A tryptophan on a helix stands out at a site otherwise built from strands and loops. It belongs to the target, a MoaD/ThiS family protein from Paenibacillaceae.

Target sequence: MRIEASVPGLLTDCTGGRAKFPLEADTLREALDRMFSDYPLLKRHVYNENGEVRKHVLLCYNKDNIDWLDDLDIPLRPGDKLFVMQLVSGG

Starting minibinder, 69 residues: PSDEEILEKIEKVLKKIKSPEDKAELEMWKSTFIEMLEMLENGHPDVDADMEEAFIAPLLKLLDKLAKQ

Modelled complex:
């Protein structure tokens, strides 16, 4: 299944200069694994050394924060999207 | 809900929060939402309606969680 991934403009240097790019995968777990295998610098911006999503990073599958999902072996559907977003420190 | 209604809900919940850590977290989400709205208004190519929806849904869930405390 082909889905679209999006990253903020500040991270496009980590994704070959593309803010939006395709991923080919059958499940959400596979999509995440492929994205971070293809773009290891993006992985370093998203995950800490313990394999946890960084506090200032929001990783969403469609409208769901991935940190709140119990199971990542979700079958992908046409039109599904993956978003990497960064939270702004406001003070 | 409209963007203005979401901002009003954020402010109401911010006034109720007792935990400094929870307040700091919601302030970070608020600042990000405001920046995203400004980027959309200015036609910034990195933000579109799909990304806005992907941000708003977890923000509303966070607001509901924090409002129950």
């Amino acid at each position: 299944m082909r889905i679209e991934a999006s990253v903020p403009g500040l991270l496009t240097d980590c994704t070959g200069g593309r803010a939006k790019f395709p991923l080919e995968a059958d499940t959400l777990r596979e999509a995440l694994d492929r994205m971070f295998s293809d773009y290891p610098l993006l992985k370093r911006h998203v995950y800490n050394e313990n394999g946890e999503v960084r506090k200032h990073v929001l990783l969403c599958y469609n409208k769901d924060n991935i940190d709140w999902l119990d199971d990542l072996d979700i079958p992908l559907r046409p039109g599904d999207k993956l978003f990497v977003m960064q939270l702004v420190s406001g003070g | 809900p409209s963007d203005e209604e979401i901002l009003e809900k954020i402010e109401k919940v911010l006034k109720k929060i007792k935990s400094p850590e929870d307040k700091a977290e919601l302030e970070m989400w608020k600042s990000t939402f405001i920046e995203m709205l400004e980027m959309l208004e200015n036609g910034h190519p990195d933000v579109d309606a799909d990304m806005e929806e992907a941000f708003i849904a977890p923000l509303l869930k966070l607001l509901d969680k924090l409002a129950k405390q």

Every structure and outcome here is a prediction, with no measured affinity behind it. The binder's second helix lies against target L87 and V88, and its third runs past target F83 and M85 to the tryptophan, W68. Each round makes one mutation in the template, the best binder so far.

The first round changes P to V at position 58, where the proline rests on target W68. Is the variant predicted to be a poorer binder? No, a better one, and it becomes the template. Valine keeps W68 and adds target D64 and N65, while binder L62 also reaches W68. It probably fills this spot better, and it restores a backbone NH to the helix.

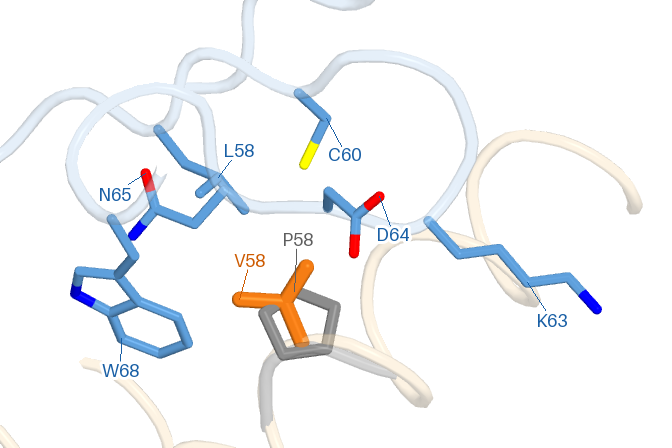
P to V at position 58 near target D64, N65 and W68, with the old side chain gray, the new one orange and target residues blue. Here and below, any dashes link polar atoms that lie close in one sampled model; the text counts only contacts that most of the models share.

Binder M28 only grazes target K55, L87, V88 and S89. With M to W at position 28, does the model lose affinity? Yes, a great deal. The tryptophan meets target H56, but binder W29 loses L87 and binder S31 loses V88. A broad, rigid ring seems to unseat the neighbouring contacts.

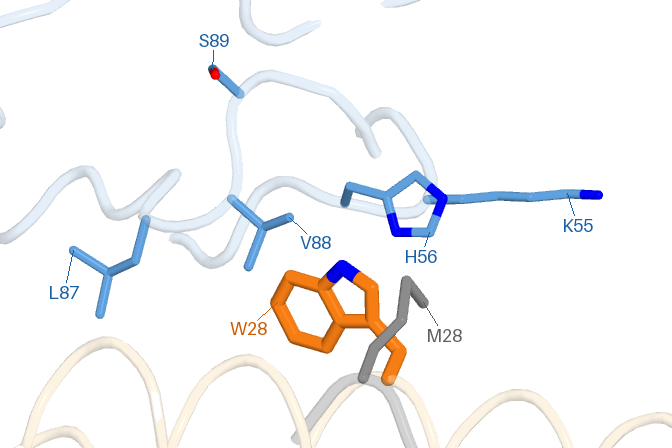
M to W at position 28, with target K55, H56 and L87.

Binder E27 has no lasting contact with the target. Is E to Q at position 27 predicted to harm or help? Neither, apparently. Glutamine makes no lasting contact either, so the charge probably matters little.

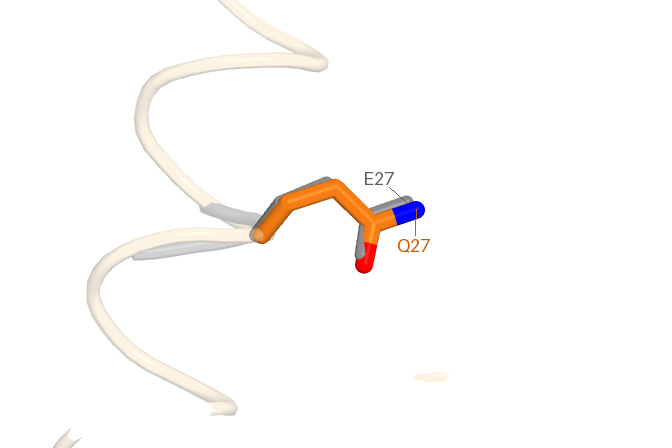
E to Q at position 27, with no target residue close enough to draw.

Binder D46, in a loop, just brushes target G9. Does D to Q at position 46 give a poorer predicted binder? No, an equivalent one. Glutamine finds no steady partner, suggesting that the contact is dispensable.

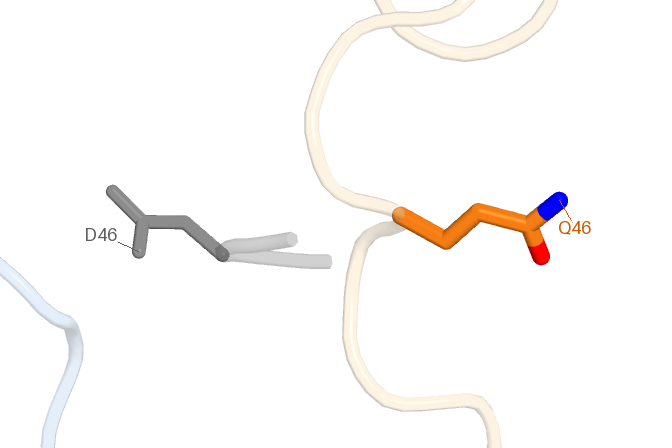
D to Q at position 46, with the old binder overlaid on the new pose and no target residue close enough to draw.

Binder E53 lies against target K63 and forms a salt bridge with it. Does E to D at position 53 cost predicted affinity? No, affinity is preserved. The shorter acid hardly reaches K63, so the bridge appears to contribute little.

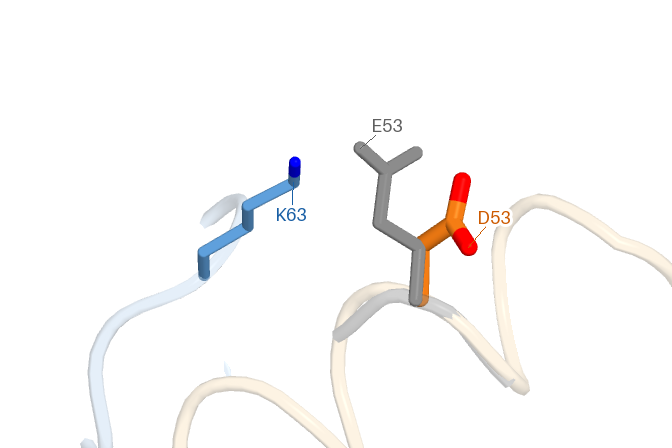
E to D at position 53, beside target K63.

Binder T32 touches target L87 and V88 and hydrogen-bonds to the V88 backbone. Is T to I at position 32 harmful or helpful in the model? Harmful, apparently. Isoleucine keeps both contacts and adds S89, but the hydrogen bond goes, and binder S31 and E35 slip off V88. Despite new hydrogen bonds from E35, threonine's hydroxyl is probably missed.

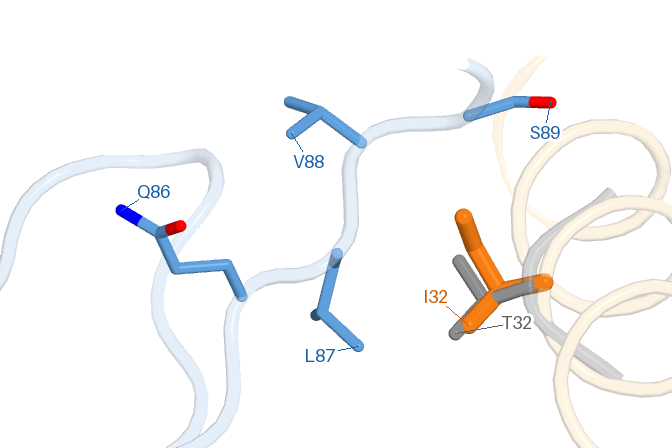
T to I at position 32, with target L87, V88 and S89.

Binder E35 leans on target V88. Is a variant with E to A at position 35 expected to bind more poorly? No, about equally well. Alanine scarcely touches V88, so a long side chain seems unnecessary here.

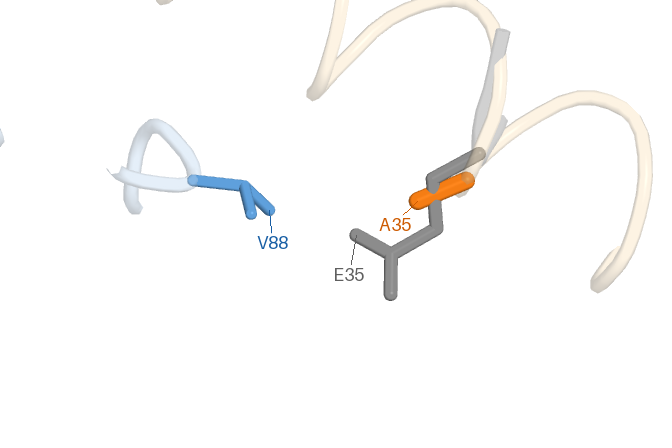
E to A at position 35, beside target V88.

Binder V58 sits against target D64, N65 and W68. Does V to T at position 58 lower the computed affinity? Yes, sharply. Threonine loses all three contacts and settles on target L58. Since the two side chains have nearly the same shape, the likely fault is a polar hydroxyl where the site prefers a methyl.

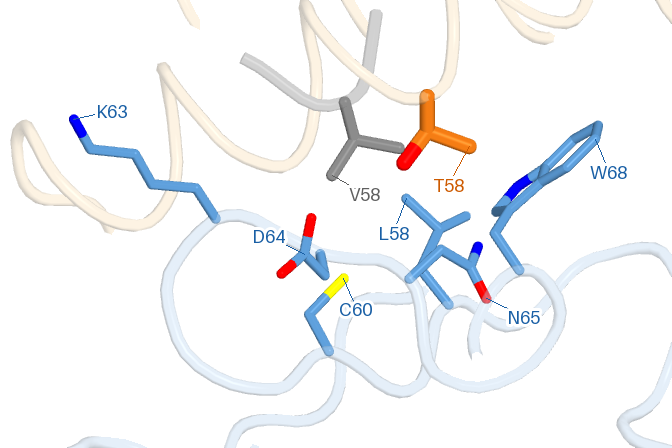
V to T at position 58, with target L58, D64, N65 and W68.

Binder A54 rests on target F83. Is A to H at position 54 predicted to be harmful or helpful? Harmful, apparently. Histidine adds target K81, but binder D50 and M51 both lose F83. The larger ring may crowd its neighbours off that surface.

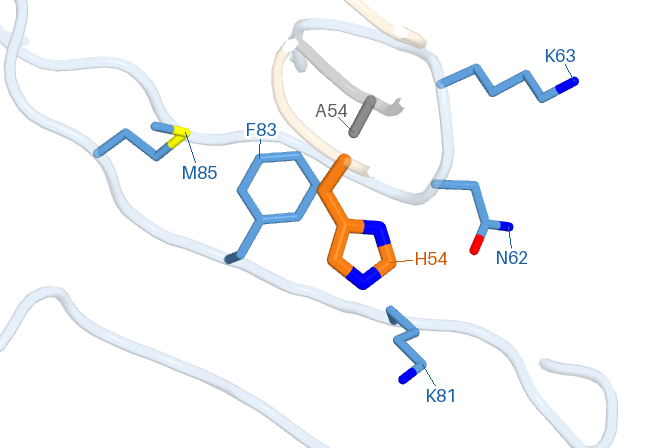
A to H at position 54, with target K81 and F83.

The template still has D46, in faint contact with target G9. Does D to R at position 46 make a poorer binder in the model? No, a comparable one. Arginine holds no steady contact. With acidic, neutral and basic residues all tolerated, this position looks peripheral.

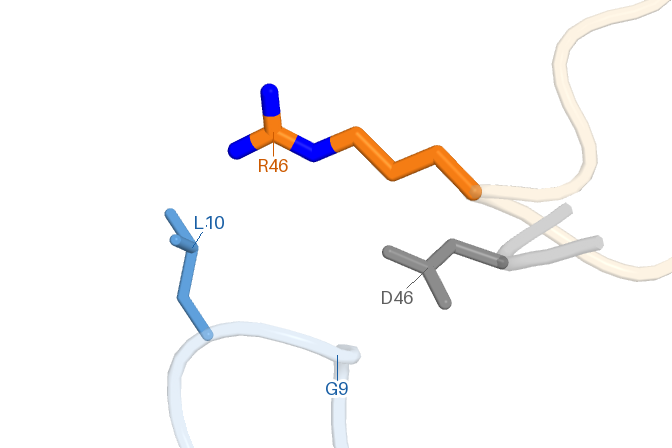
D to R at position 46, near target G9 and L10.

Binder F55 lies on target M85. Is predicted affinity lost with F to Y at position 55? No, it is preserved. Tyrosine keeps M85 and adds target L58 and L87. Either ring seems to suit this nonpolar patch, and the added contacts bring no clear gain.

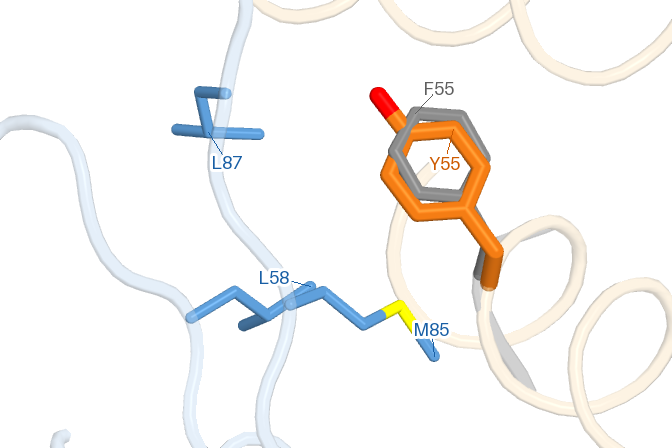
F to Y at position 55, with target L58, M85 and L87.

Binder L62 touches target W68. Should L to V at position 62 harm or help, by prediction? Neither, apparently. Valine still reaches W68, and binder K61 now touches it too, so a smaller nonpolar group seems sufficient.

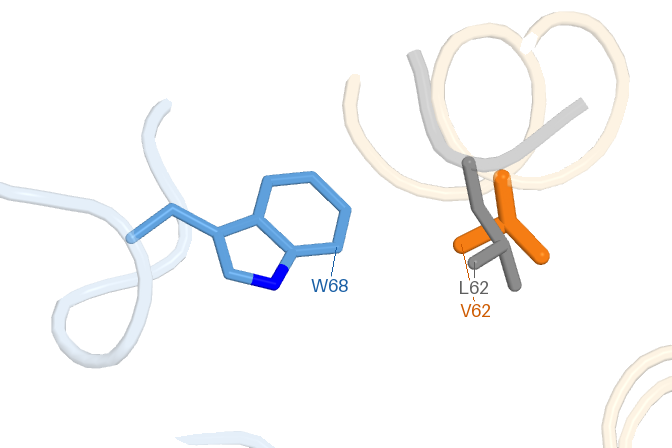
L to V at position 62, beside target W68.

Binder E53 still pairs with target K63. Does E to W at position 53 yield a poorer predicted binder? Yes, a poorer one. Tryptophan touches K63 without a salt bridge, and binder K61 loses its hydrogen bond to the K63 backbone. Aspartate gives up the bridge harmlessly, so bulk or lost polarity is the likelier cause.

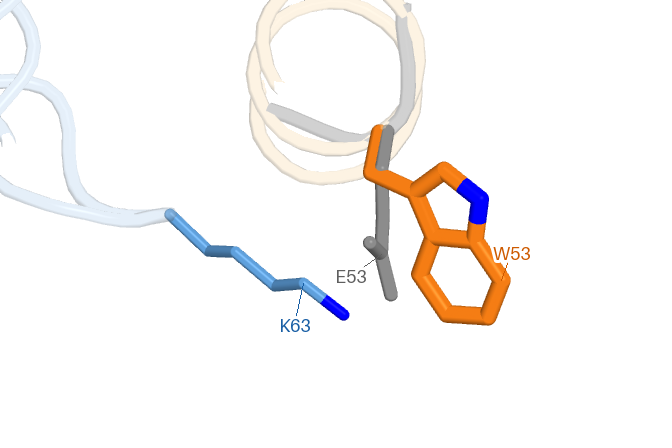
E to W at position 53, beside target K63.

The template retains A54 against target F83. Does A to P at position 54 sacrifice modelled affinity? No, it holds. Proline touches F83 and M85, although binder D50 trades its salt bridge with target K81 for one with K20. Unlike histidine, proline is compact and nonpolar, which may offset its usual cost in a helix.

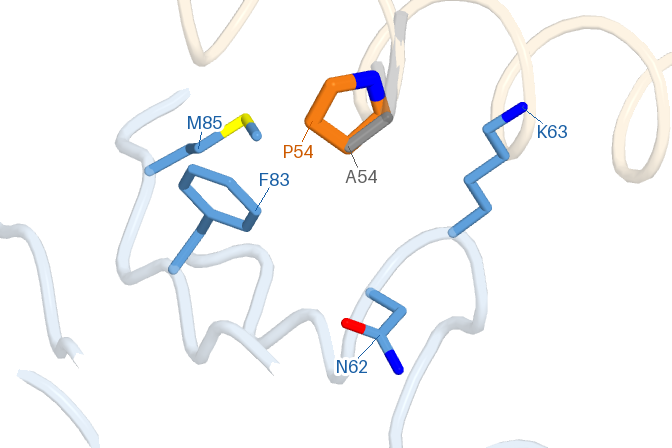
A to P at position 54, with target F83 and M85.

Binder D50 touches target F83 and K81, forming a salt bridge with the lysine. Is D to E at position 50 computed to harm or help? Neither, apparently. Glutamate keeps the bridge and F83 while approaching the like-charged target E4. Either acid seems to fit.

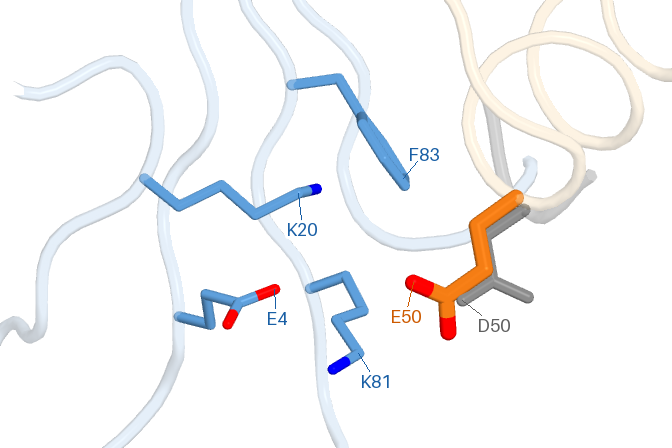
D to E at position 50, with target E4, K81 and F83.

Binder W29 covers target L58 and L87. Is the variant with W to M at position 29 predicted to bind more poorly? No, it binds better in the model and becomes the template. Methionine touches the same leucines, while binder M28 settles onto target K55 and H56. A slimmer, flexible chain may let the helix seat more comfortably.

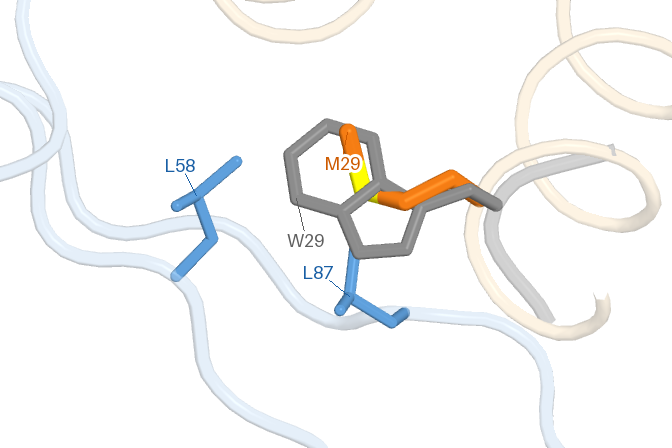
W to M at position 29, with target L58 and L87.

Binder M28 now contacts target K55, H56, L87 and S89. Does M to R at position 28 lose predicted affinity? No, it is preserved, and the template stays. Arginine keeps the first three contacts and hydrogen-bonds to the K55 backbone. Flexibility may explain why it fits where tryptophan does not, though the two are tried on different templates.

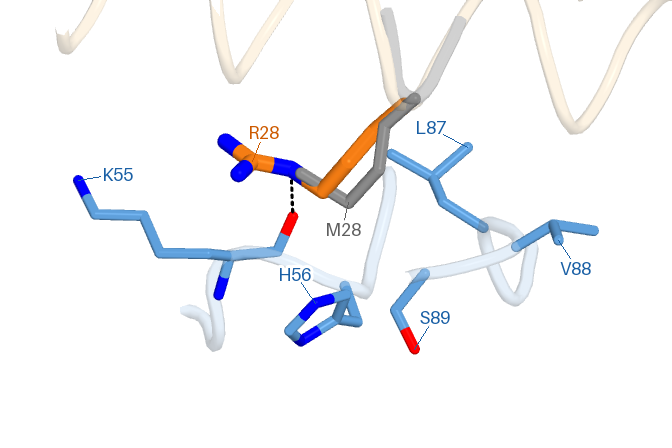
M to R at position 28, with target K55, H56 and L87.

The best design carries P to V at position 58 and W to M at position 29, and is predicted to bind far better than the start.

Its sequence: PSDEEILEKIEKVLKKIKSPEDKAELEMMKSTFIEMLEMLENGHPDVDADMEEAFIAVLLKLLDKLAKQ

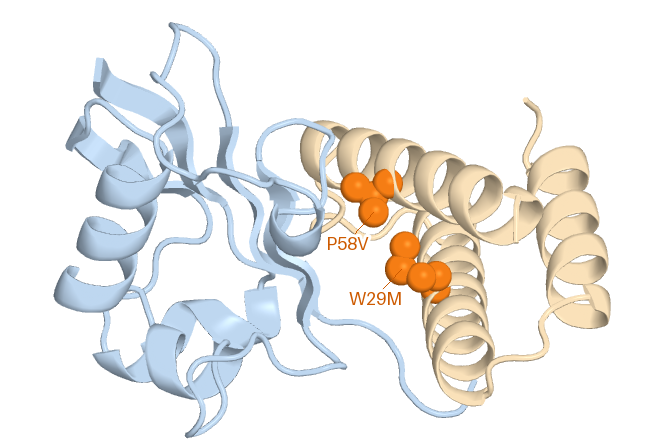
The final complex, with the target pale blue, the binder pale orange and the side chains that differ from the start as orange spheres.

The predictions favor well-fitted nonpolar side chains along the target's hydrophobic surface. Binder position 58, facing target L58 and W68, does best with valine, supported by leucine or valine at 62. Position 29 prefers methionine to tryptophan against target L58 and L87. Over target F83 and M85, binder M51 is joined by a compact residue at 54 and an aromatic ring at 55.

Among polar contacts, the models favor threonine at binder position 32, hydrogen-bonded to the target V88 backbone. Position 28 accepts a long, flexible chain, positions 50 and 53 take either acid, and 27, 35 and 46 tolerate the changes tried. The models argue most strongly against threonine at 58 and tryptophan at 28, and also against isoleucine at 32, tryptophan at 53 and histidine at 54.